# Fitting a minibinder to a head-tail adaptor protein

A tyrosine on a strand of the target, a head-tail adaptor protein, offers a binder both an aromatic ring to lean on and a hydroxyl for hydrogen bonding. Nearby are a helix bearing two more tyrosines and several glutamates. The starting design, a 78-residue minibinder, meets this surface with its second and third helices and the loop between them.

Target sequence: MNKSSITTMNQLNNPARFNKLVHYEELKEYQNDDGHWIEGWKKSDLGTTYAQIRNIRGNEFIMAGAAQAKISARINTRYRKDVEEKYYELGEKLRLNYKGRIFEIEYLNNLEEKNIEHEFIVNEVR

Starting design: MNISREEARRRFYELKGKVLALAAAPEITEEMAEEMLLFLIEMNKLPIPLKNPEVRESMKEAQRAHNRALERLRRAQQ

The two are predicted to dock like this:
């Protein structure tokens, strides 16, 4: 619990921590009523998943300066092969939504390569 | 990104090398693990196709190195 930083992976033995329902969204092209092609975020066929959302305060400023990355939270979920494959296909066109809070995915990690838990490194969009 | 596909490819493999070099260090610190993560984030955002199997496997190789480094860091903190 008091171990700092990005090394808190071994909290996997508490399944109650996945208590926030998030859904996936995909950026899709479609025609509007005028026949023009536009882009919009739509719910993904990946559906929903229960997640742990861990906010990162203060680190966002420092890390943004180092690699131009804005990191505001870590979102942990159970491993899903379909989610991982869709992310490699879509990249920035896949995002997470929790009660209207929008999280862009900066990086997706299969923790310890065990196919048990995913960790999304995310930036919340205002 | 305002870089060419060729420049993005060179940068991608440069960053992969940096992640692997940090992961090969005899001791892993939290700062090194954060640096690896930032390199991985940049690799992930470069305009190269992760659909390409070679690129995807290289990304996974760097991810594996980072995960092993995190495991080493966790053990060292016990």
């Amino acid at each position: 619990m008091n171990k700092s930083s990005i090394t808190t992976m071994n909290q996997l033995n508490n399944p109650a921590r996945f208590n926030k329902l998030v859904h996936y969204e995909e950026l899709k092209e479609y025609q509007n009523d005028d026949g023009h092609w536009i882009e919009g975020w739509k719910k993904s066929d990946l559906g929903t998943t229960y997640a742990q959302i861990r906010n990162i305060r203060g680190n966002e400023f420092i890390m943004a300066g180092a690699a131009q990355a804005k990191i505001s939270a870590r979102i942990n979920t159970r491993y899903r092969k379909d989610v991982e494959e869709k992310y490699y296909e879509l990249g920035e066109k896949l995002r997470l939504n929790y009660k209207g809070r929008i999280f862009e995915i900066e990086y997706l990690n299969n923790l310890e390569e065990k196919n048990i838990e995913h960790e999304f490194i995310v930036n919340e969009v205002r | 990104m305002n870089i060419s596909r060729e420049e993005a490819r060179r940068r991608f493999y440069e960053l992969k090398g940096k992640v692997l070099a940090l992961a090969a260090a005899p001791e892993i610190t939290e700062e090194m693990a954060e640096e690896m993560l930032l390199f991985l984030i940049e690799m992930n955002k470069l305009p190269i196709p992760l659909k390409n199997p070679e690129v995807r496997e290289s990304m996974k190789e760097a991810q594996r190195a980072h995960n092993r480094a995190l495991e080493r860091l966790r053990r060292a903190q016990q």

Nothing here is tested experimentally: the structures and all effects on binding are model predictions. Each variant is compared with the baseline, the best design up to that point. Substitutions are always in the binder, and the contact partners named for them belong to the target.

## 1. Ile41Pro

Ile41, in helix 2, rests against the target's Ala69 and Glu106. With proline there, predicted affinity falls sharply, and no reliable binding arrangement emerges. Proline lacks the backbone NH that a helix needs, so it probably distorts helix 2 just where it meets the target.

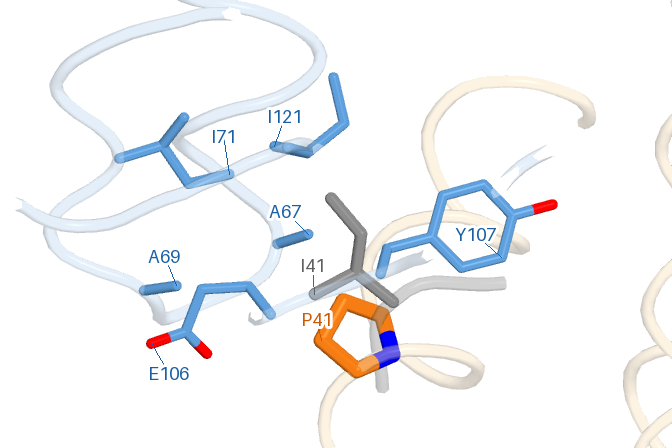
Ile41Pro near Ala69, Glu106 and Tyr107, with the old side chain in gray, the new one in orange and target residues in blue. These views use one predicted model apiece and draw its polar contacts as dashes; the text counts only contacts that most of the models share.

## 2. Glu30Gln/Glu34Asp

In helix 2, Glu30 has no lasting contact and Glu34 only grazes the target's Ser5. The modelled interface is essentially unchanged, and the baseline stays. Gln30 remains free, while Asp34 lies against Ile62. These peripheral positions seem to tolerate conservative substitutions.

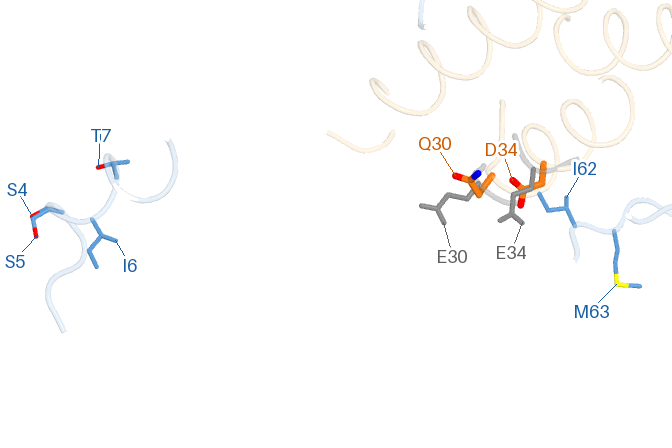
Glu34Asp and Glu30Gln, with the target's Ser5, Ile6 and Ile62.

## 3. Leu37Lys/Leu40Trp/Lys45Arg/Leu70Lys

Leu37 and Leu40 of helix 2 both lean on the target's Tyr107, Lys45 forms a salt bridge with Glu106, and Leu70 of helix 3 touches Ile6. The variant is a far poorer predicted binder and cannot be placed with confidence. Two hydrophobic contacts become charged and tryptophan may crowd Tyr107, but the four effects cannot be separated.

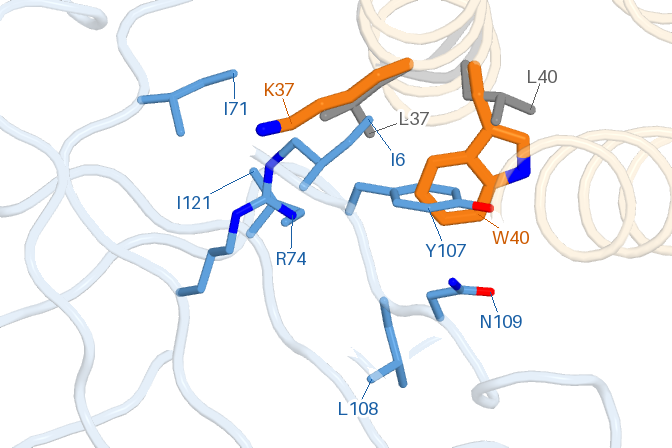
Leu40Trp and Leu37Lys laid onto the earlier design's pose, near the target's Tyr107, Ile71 and Ile121.

## 4. Asn44Ser

Asn44, in helix 2, lies against the target's Tyr87 and hydrogen-bonds both to it and to the backbone of Glu106. Predicted affinity rises, and Ser44 enters the baseline.

Serine keeps only the hydrogen bond to Tyr87, but the binder's loop residue Lys51 gains a backbone-to-backbone hydrogen bond with the target's Tyr88. A smaller polar side chain may let the loop settle closer to the target's helix.

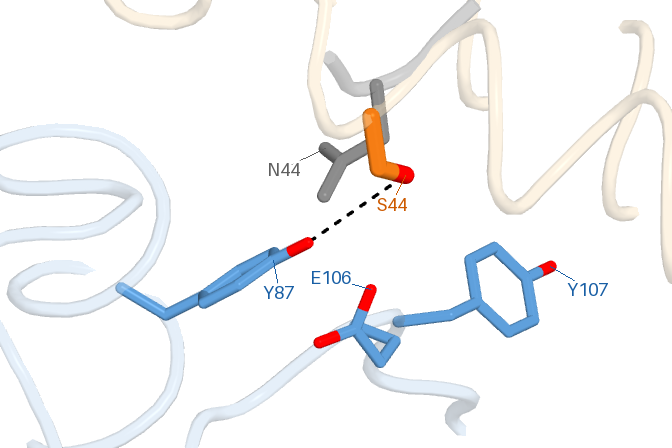
Asn44Ser beside the target's Tyr87, Glu106 and Tyr107.

## 5. Leu40Ala/Leu73Ile

Leu40 sits on the target's Tyr107, while Leu73 in helix 3 has no regular partner. The modelled interface improves, and both substitutions are carried forward.

Ala40 still touches Tyr107, Ile73 stays unengaged, and the binder shifts. Its Leu38 trades the target's Ala64 and Ala67 for Phe61, and its Glu35 leaves Ala64. The binder's Ser44 reaches the Glu106 backbone and its Leu50 meets Tyr87. This reseating may explain the gain, though neither substitution can be credited alone.

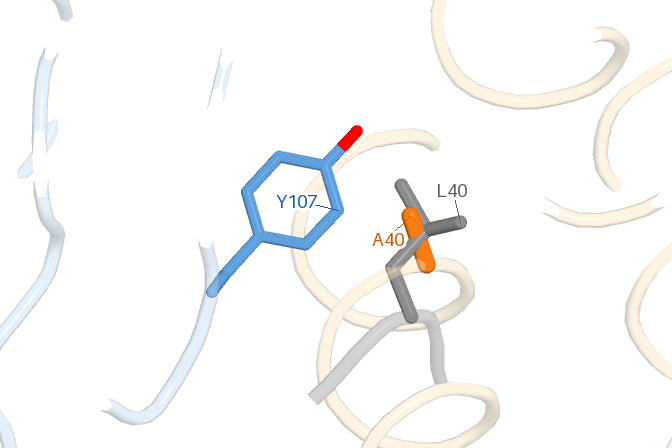
Leu40Ala next to the target's Tyr107.

## 6. Leu50Met/Arg74Tyr

The loop residue Leu50 nestles against the target's Tyr87 and Tyr88, and Arg74 in helix 3 pairs with Glu112. Predicted affinity falls steeply, with no dependable pose. Tyrosine cannot replace the salt bridge, and flexible methionine may fit the two rings less well than leucine. Either could be responsible.

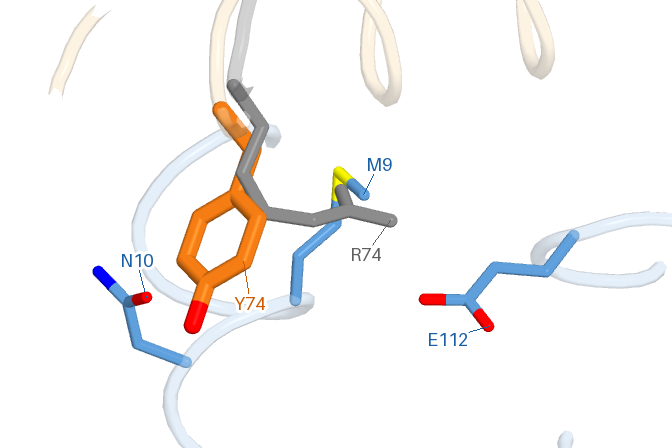
Arg74Tyr with the target's Met9, Asn10 and Glu112.

## 7. Glu42Val

Glu42, in helix 2, lies against the target's Met63. This single substitution gives a much poorer predicted binder.

Val42 contacts Ile62 and Ala64 instead. The binder's Leu38 and Ile41 also meet Ile62, and its Leu70 meets Met9, but Leu38 loses Phe61 and Met63, and the binder's Lys60 loses Tyr88. Valine branches close to the backbone and suits helices poorly, which may disturb how helix 2 sits.

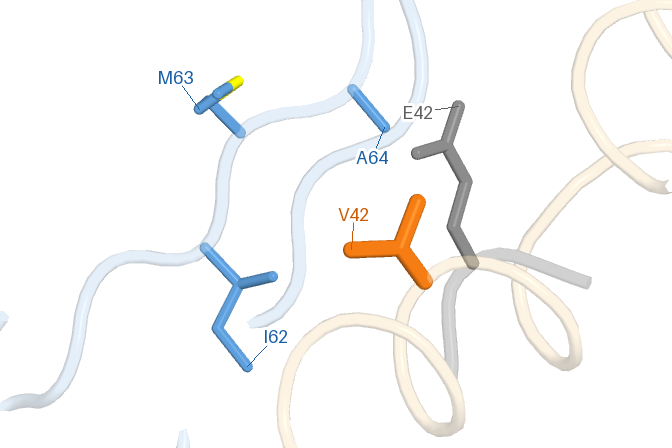
Glu42Val beside the target's Ile62, Met63 and Ala64.

## 8. Ala25Ser/Ile48Val

Ala25 and Ile48 are loop residues, neither in regular contact with the target. The modelled interface deteriorates markedly. The new side chains make no steady contacts either, yet the binder's Leu50 loses Tyr87 and its Asn67 no longer lies against Glu113. Direct contacts do not explain this; a change in the binder's own packing is one possibility.

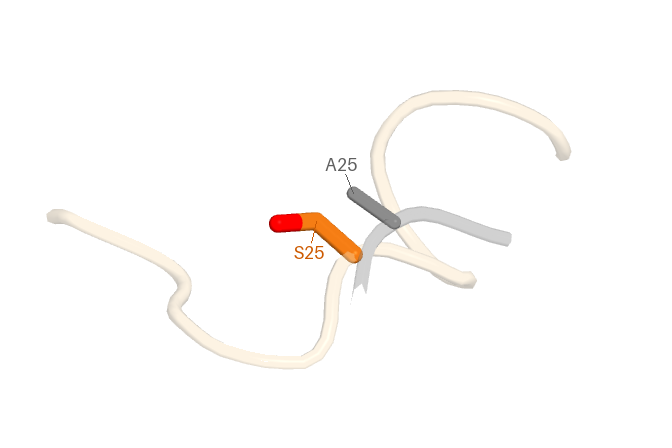
Ala25Ser, with no target residue close enough to be drawn.

## 9. Glu30Ser/Ala40Asn/Ser44Phe/Gln63Trp

Glu30 is free, Ala40 touches the target's Tyr107, and Ser44 bonds to the Glu106 backbone. Gln63, in helix 3, lies against Tyr107 and Asn109 and hydrogen-bonds to Tyr107 and the backbones of Leu108 and Asn110.

Predicted affinity falls a long way, and the binder finds no convincing placement. Large aromatics at 44 and 63 would probably displace hydrogen bonds and crowd the strand, though the other substitutions may contribute.

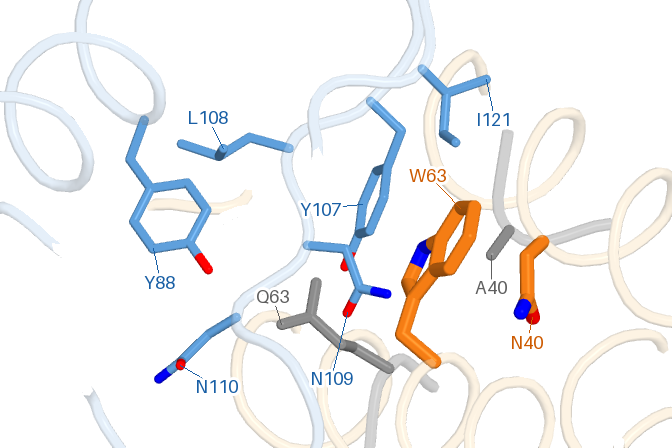
Gln63Trp and Ala40Asn near the target's Tyr107, Leu108, Asn109 and Asn110.

## 10. Leu38Tyr/Lys45His

In helix 2, Leu38 contacts the target's Phe61 and Met63, while Lys45 forms salt bridges with Glu92 and Glu106. The result is a far poorer predicted binder.

Tyr38 hydrogen-bonds to the target's Glu60 and touches Ile62, and the mostly neutral His45 keeps only a hydrogen bond to Glu106. The binder's Glu34 now sits near the like-charged Glu60, its Leu50 and Met59 leave Tyr88, and its Lys60 loses a salt bridge with Glu84. Weaker charge pairing and a looser hold on Tyr88 plausibly both count.

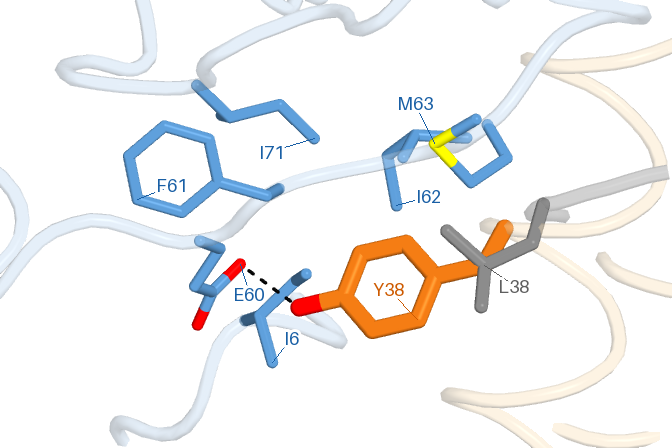
Leu38Tyr among the target's Glu60, Phe61, Ile62 and Met63.

## 11. Glu31Pro/Leu50Ile

Glu31 in helix 2 has no steady partner, whereas Leu50 touches the target's Tyr87 and Tyr88. The modelled interface deteriorates severely, leaving no trustworthy pose. Proline may disturb the helix, or isoleucine's earlier branch point may fit the rings badly; the pair does not reveal which.

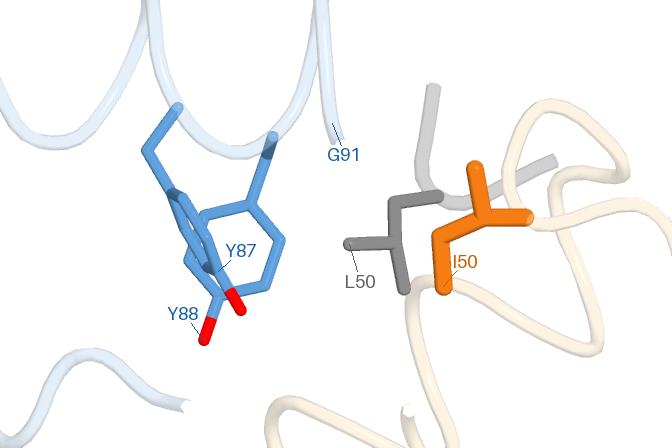
Leu50Ile beside the target's Tyr87, Tyr88 and Gly91.

## 12. Glu42Ser

The baseline's Glu42 rests on the target's Met63. Predicted affinity holds about level, and the substitution is not kept. Ser42 just brushes Ala67, which the binder's Leu46 now contacts. Glutamate appears dispensable here, so the result with valine probably reflects what valine introduces.

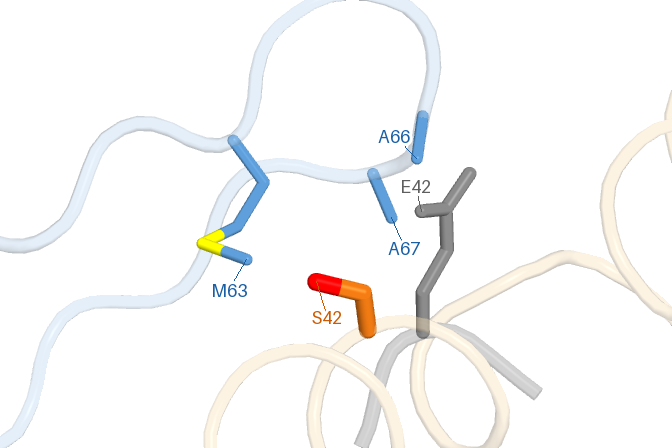
Glu42Ser near the target's Met63, Ala66 and Ala67.

## 13. Ala40Leu/Lys45Arg/Lys51Ala/Gln63Arg

Ala40 touches the target's Tyr107, Lys45 pairs with Glu92 and Glu106, and Lys51 bonds to Tyr88 through its backbone. Gln63 hydrogen-bonds along the stretch from Tyr107 to Asn110. The variant is a better predicted binder, and all four substitutions join the baseline.

Arg63 gives up the glutamine's hydrogen bonds but forms salt bridges with Glu84 and Glu113, bonds to Tyr88 and lies against Asn109. Arg45 keeps Glu106 and touches Ala69, Leu40 sits on Tyr107, and Ala51 preserves the backbone bond. The binder's Ser44 switches back to Tyr87, its Lys60 loses Glu84, and its Leu38 loses Met63.

A long cation spanning two glutamates is an attractive explanation, although it is not tested alone. Leucine's return also suggests that position 40 need not be small.

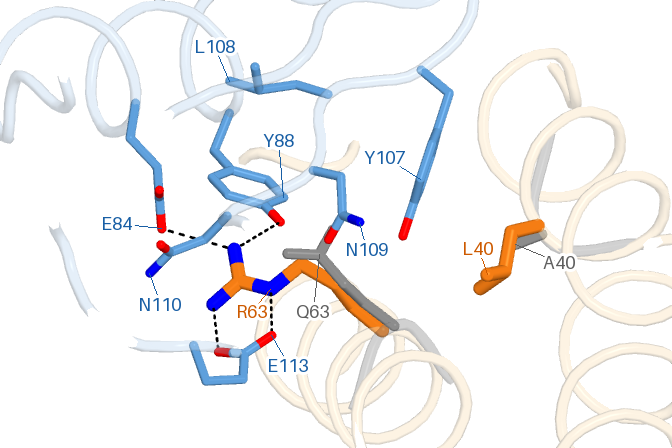
Gln63Arg and Ala40Leu with the target's Glu84, Tyr88, Tyr107 and Glu113.

## 14. Glu42Tyr/Arg45Asn/Ala51Arg/Asn67Lys

Glu42 now only skims the target's Ala64, Arg45 contacts Ala69 and Glu106, and Ala51 bonds to the Tyr88 backbone. Asn67, in helix 3, hydrogen-bonds to Asn109, Glu113 and the Asn110 backbone and also touches Glu112.

Predicted affinity falls heavily, and the binder's position becomes uncertain. Asn45 cannot make a salt bridge, and lysine cannot both donate and accept hydrogen bonds as the Asn67 amide does. Both are plausible causes among the four.

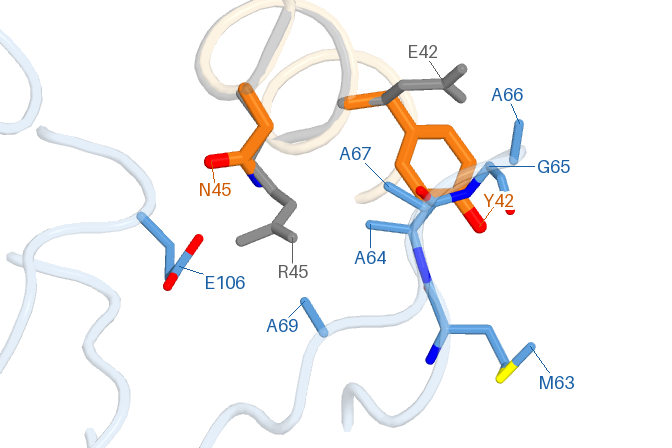
Arg45Asn and Glu42Tyr laid onto the earlier design's pose, near the target's Ala64, Ala69 and Glu106.

## 15. Glu42Leu

Glu42 makes only its glancing contact with the target's Ala64. The variant is a comparable predicted binder, so the baseline stands.

Leu42 has no steady partner. The binder's Glu30, Glu35 and Leu37 gain Ile6, Ala64 and Ile62 respectively, while its Ser44 and Arg63 lose their hydrogen bonds to Tyr87 and Tyr88. Since leucine is tolerated, valine's shape seems a likelier problem than its hydrophobicity, though the baselines differ.

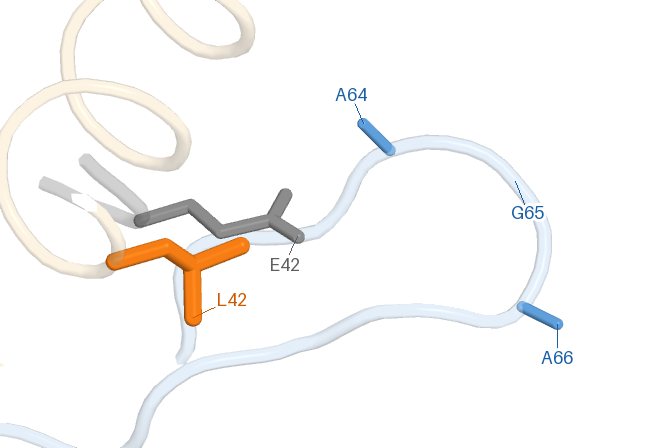
Glu42Leu near the target's Ala64, Gly65 and Ala66.

## 16. Arg63His/Arg74Phe

In helix 3, Arg63 pairs with the target's Glu84 and Glu113, and Arg74 with Glu112. The modelled interface deteriorates drastically, and no credible pose remains. Two positive charges facing acidic residues disappear together, which probably explains the loss without showing which matters more.

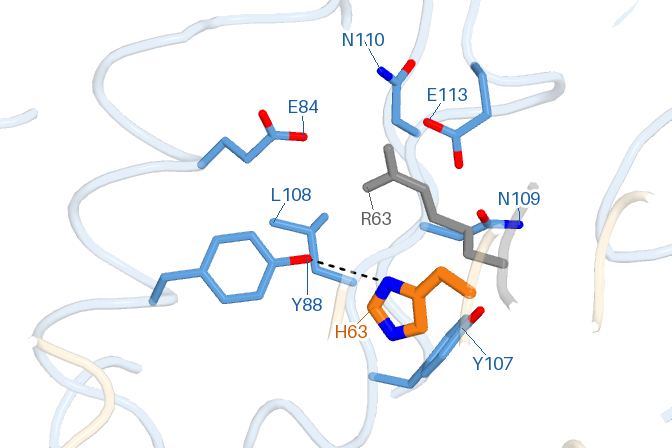
Arg63His with the target's Glu84, Tyr88, Asn109 and Glu113.

## 17. Leu38Val/Ala51Pro/Arg56His/Lys60Tyr

Leu38 touches the target's Phe61. Ala51 bonds to the Tyr88 backbone, and Arg56 and Lys60 of helix 3 lie against that same tyrosine. Predicted affinity falls, and the baseline is retained.

The binder shifts, with Val38 meeting Ile62, Ala67, Gln68 and Ala69. His56 and Tyr60 still reach Tyr88, but Pro51, which has no backbone NH, loses the hydrogen bond, and the binder's Leu50 leaves both Tyr87 and Tyr88. New contacts along helix 2 apparently fail to make up for the detached loop.

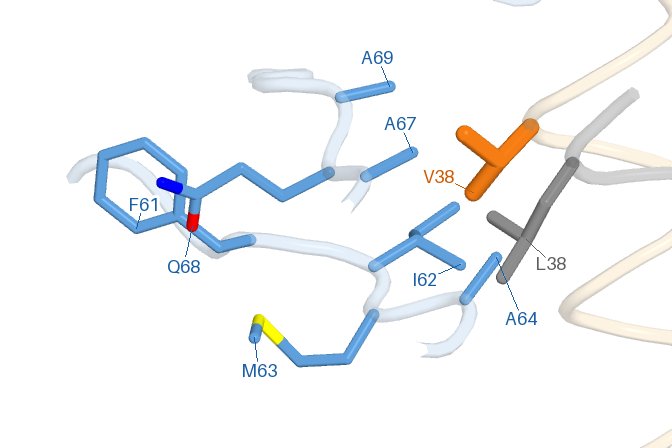
Leu38Val with the target's Phe61, Ile62, Ala67, Gln68 and Ala69.

## 18. Arg45Lys/Arg63Val

Arg45 contacts the target's Ala69 and Glu106, while Arg63 links Glu84, Tyr88 and Glu113. This is a much poorer predicted binder, without a well-defined pose. Lysine served at 45 in earlier baselines, so suspicion falls on Val63, which is short and can form neither salt bridges nor side-chain hydrogen bonds.

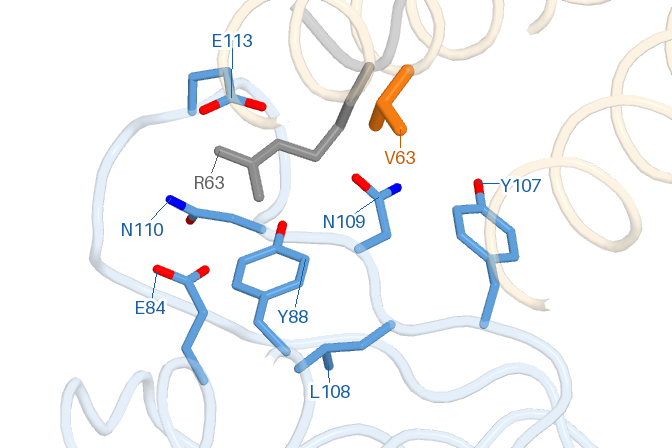
Arg63Val near the target's Glu84, Tyr88 and Glu113.

## 19. Leu50Val/Ala51Pro/Lys60Glu/Arg63Glu

Leu50, Ala51, Lys60 and Arg63 all engage the target's Tyr88; Leu50 also touches Tyr87, and Arg63 pairs with Glu84 and Glu113. Predicted affinity falls greatly, and the complex cannot be modelled reliably. The new glutamates probably repel the target's own, while valine shortens the loop's reach and proline likely removes its backbone bond. Their separate shares are unknown.

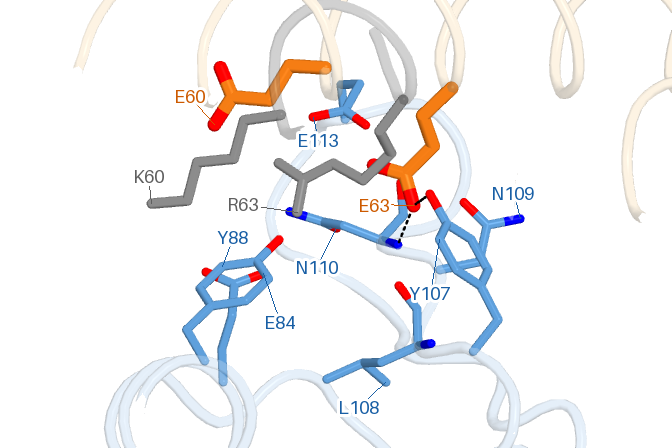
Arg63Glu and Lys60Glu facing the target's Glu84, Tyr88 and Glu113.

## The resulting design and what this target wants

Variant 13 is the best overall, a far better predicted binder than the start, with a confidently modelled interface. Its net substitutions are Asn44Ser/Lys45Arg/Lys51Ala/Gln63Arg/Leu73Ile.

Final design: MNISREEARRRFYELKGKVLALAAAPEITEEMAEEMLLFLIEMSRLPIPLANPEVRESMKEARRAHNRALERIRRAQQ

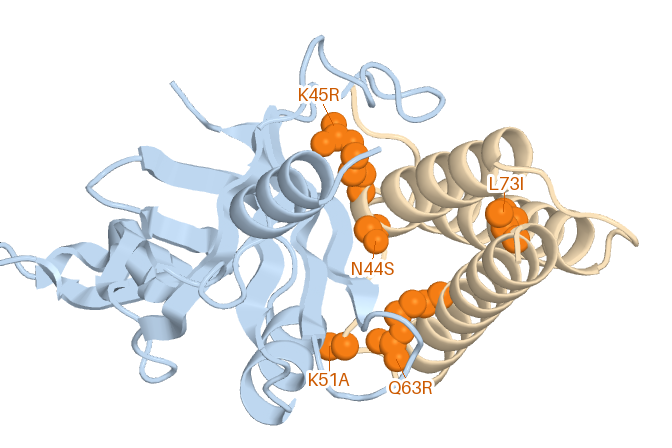
The whole final complex, with the target in pale blue, the binder in pale orange and side chains that differ from the start as orange spheres.

The predictions favor hydrophobic cover for the target's aromatic rings. The binder's Leu37, Leu40, Ile41 and Met59 surround Tyr107, with alanine also acceptable at 40, and its Leu38 meets Phe61. Its Leu50 spans Tyr87 and Tyr88, while Arg56, Met59 and Lys60 also lie against Tyr88. Binder position 44 suits a small polar residue such as serine, and 51 suits one that preserves the backbone bond to Tyr88.

Around these rings, the predictions favor long, positive side chains: lysine or arginine at 45 for the target's Glu106, arginine at 63 for Glu84 and Glu113, and arginine at 74 for Glu112. The binder's Asn67 supplies an amide for Asn109, Asn110 and Glu113.

The clearest things to avoid are proline at 41 and valine at 42, although 42 accepts serine or leucine. Evidence from combined substitutions also argues against replacing Leu50, putting proline at 51, crowding 40 or 44 with aromatics, and removing or reversing the positive charges. Even loop residues away from the target, at 25 and 48, call for caution.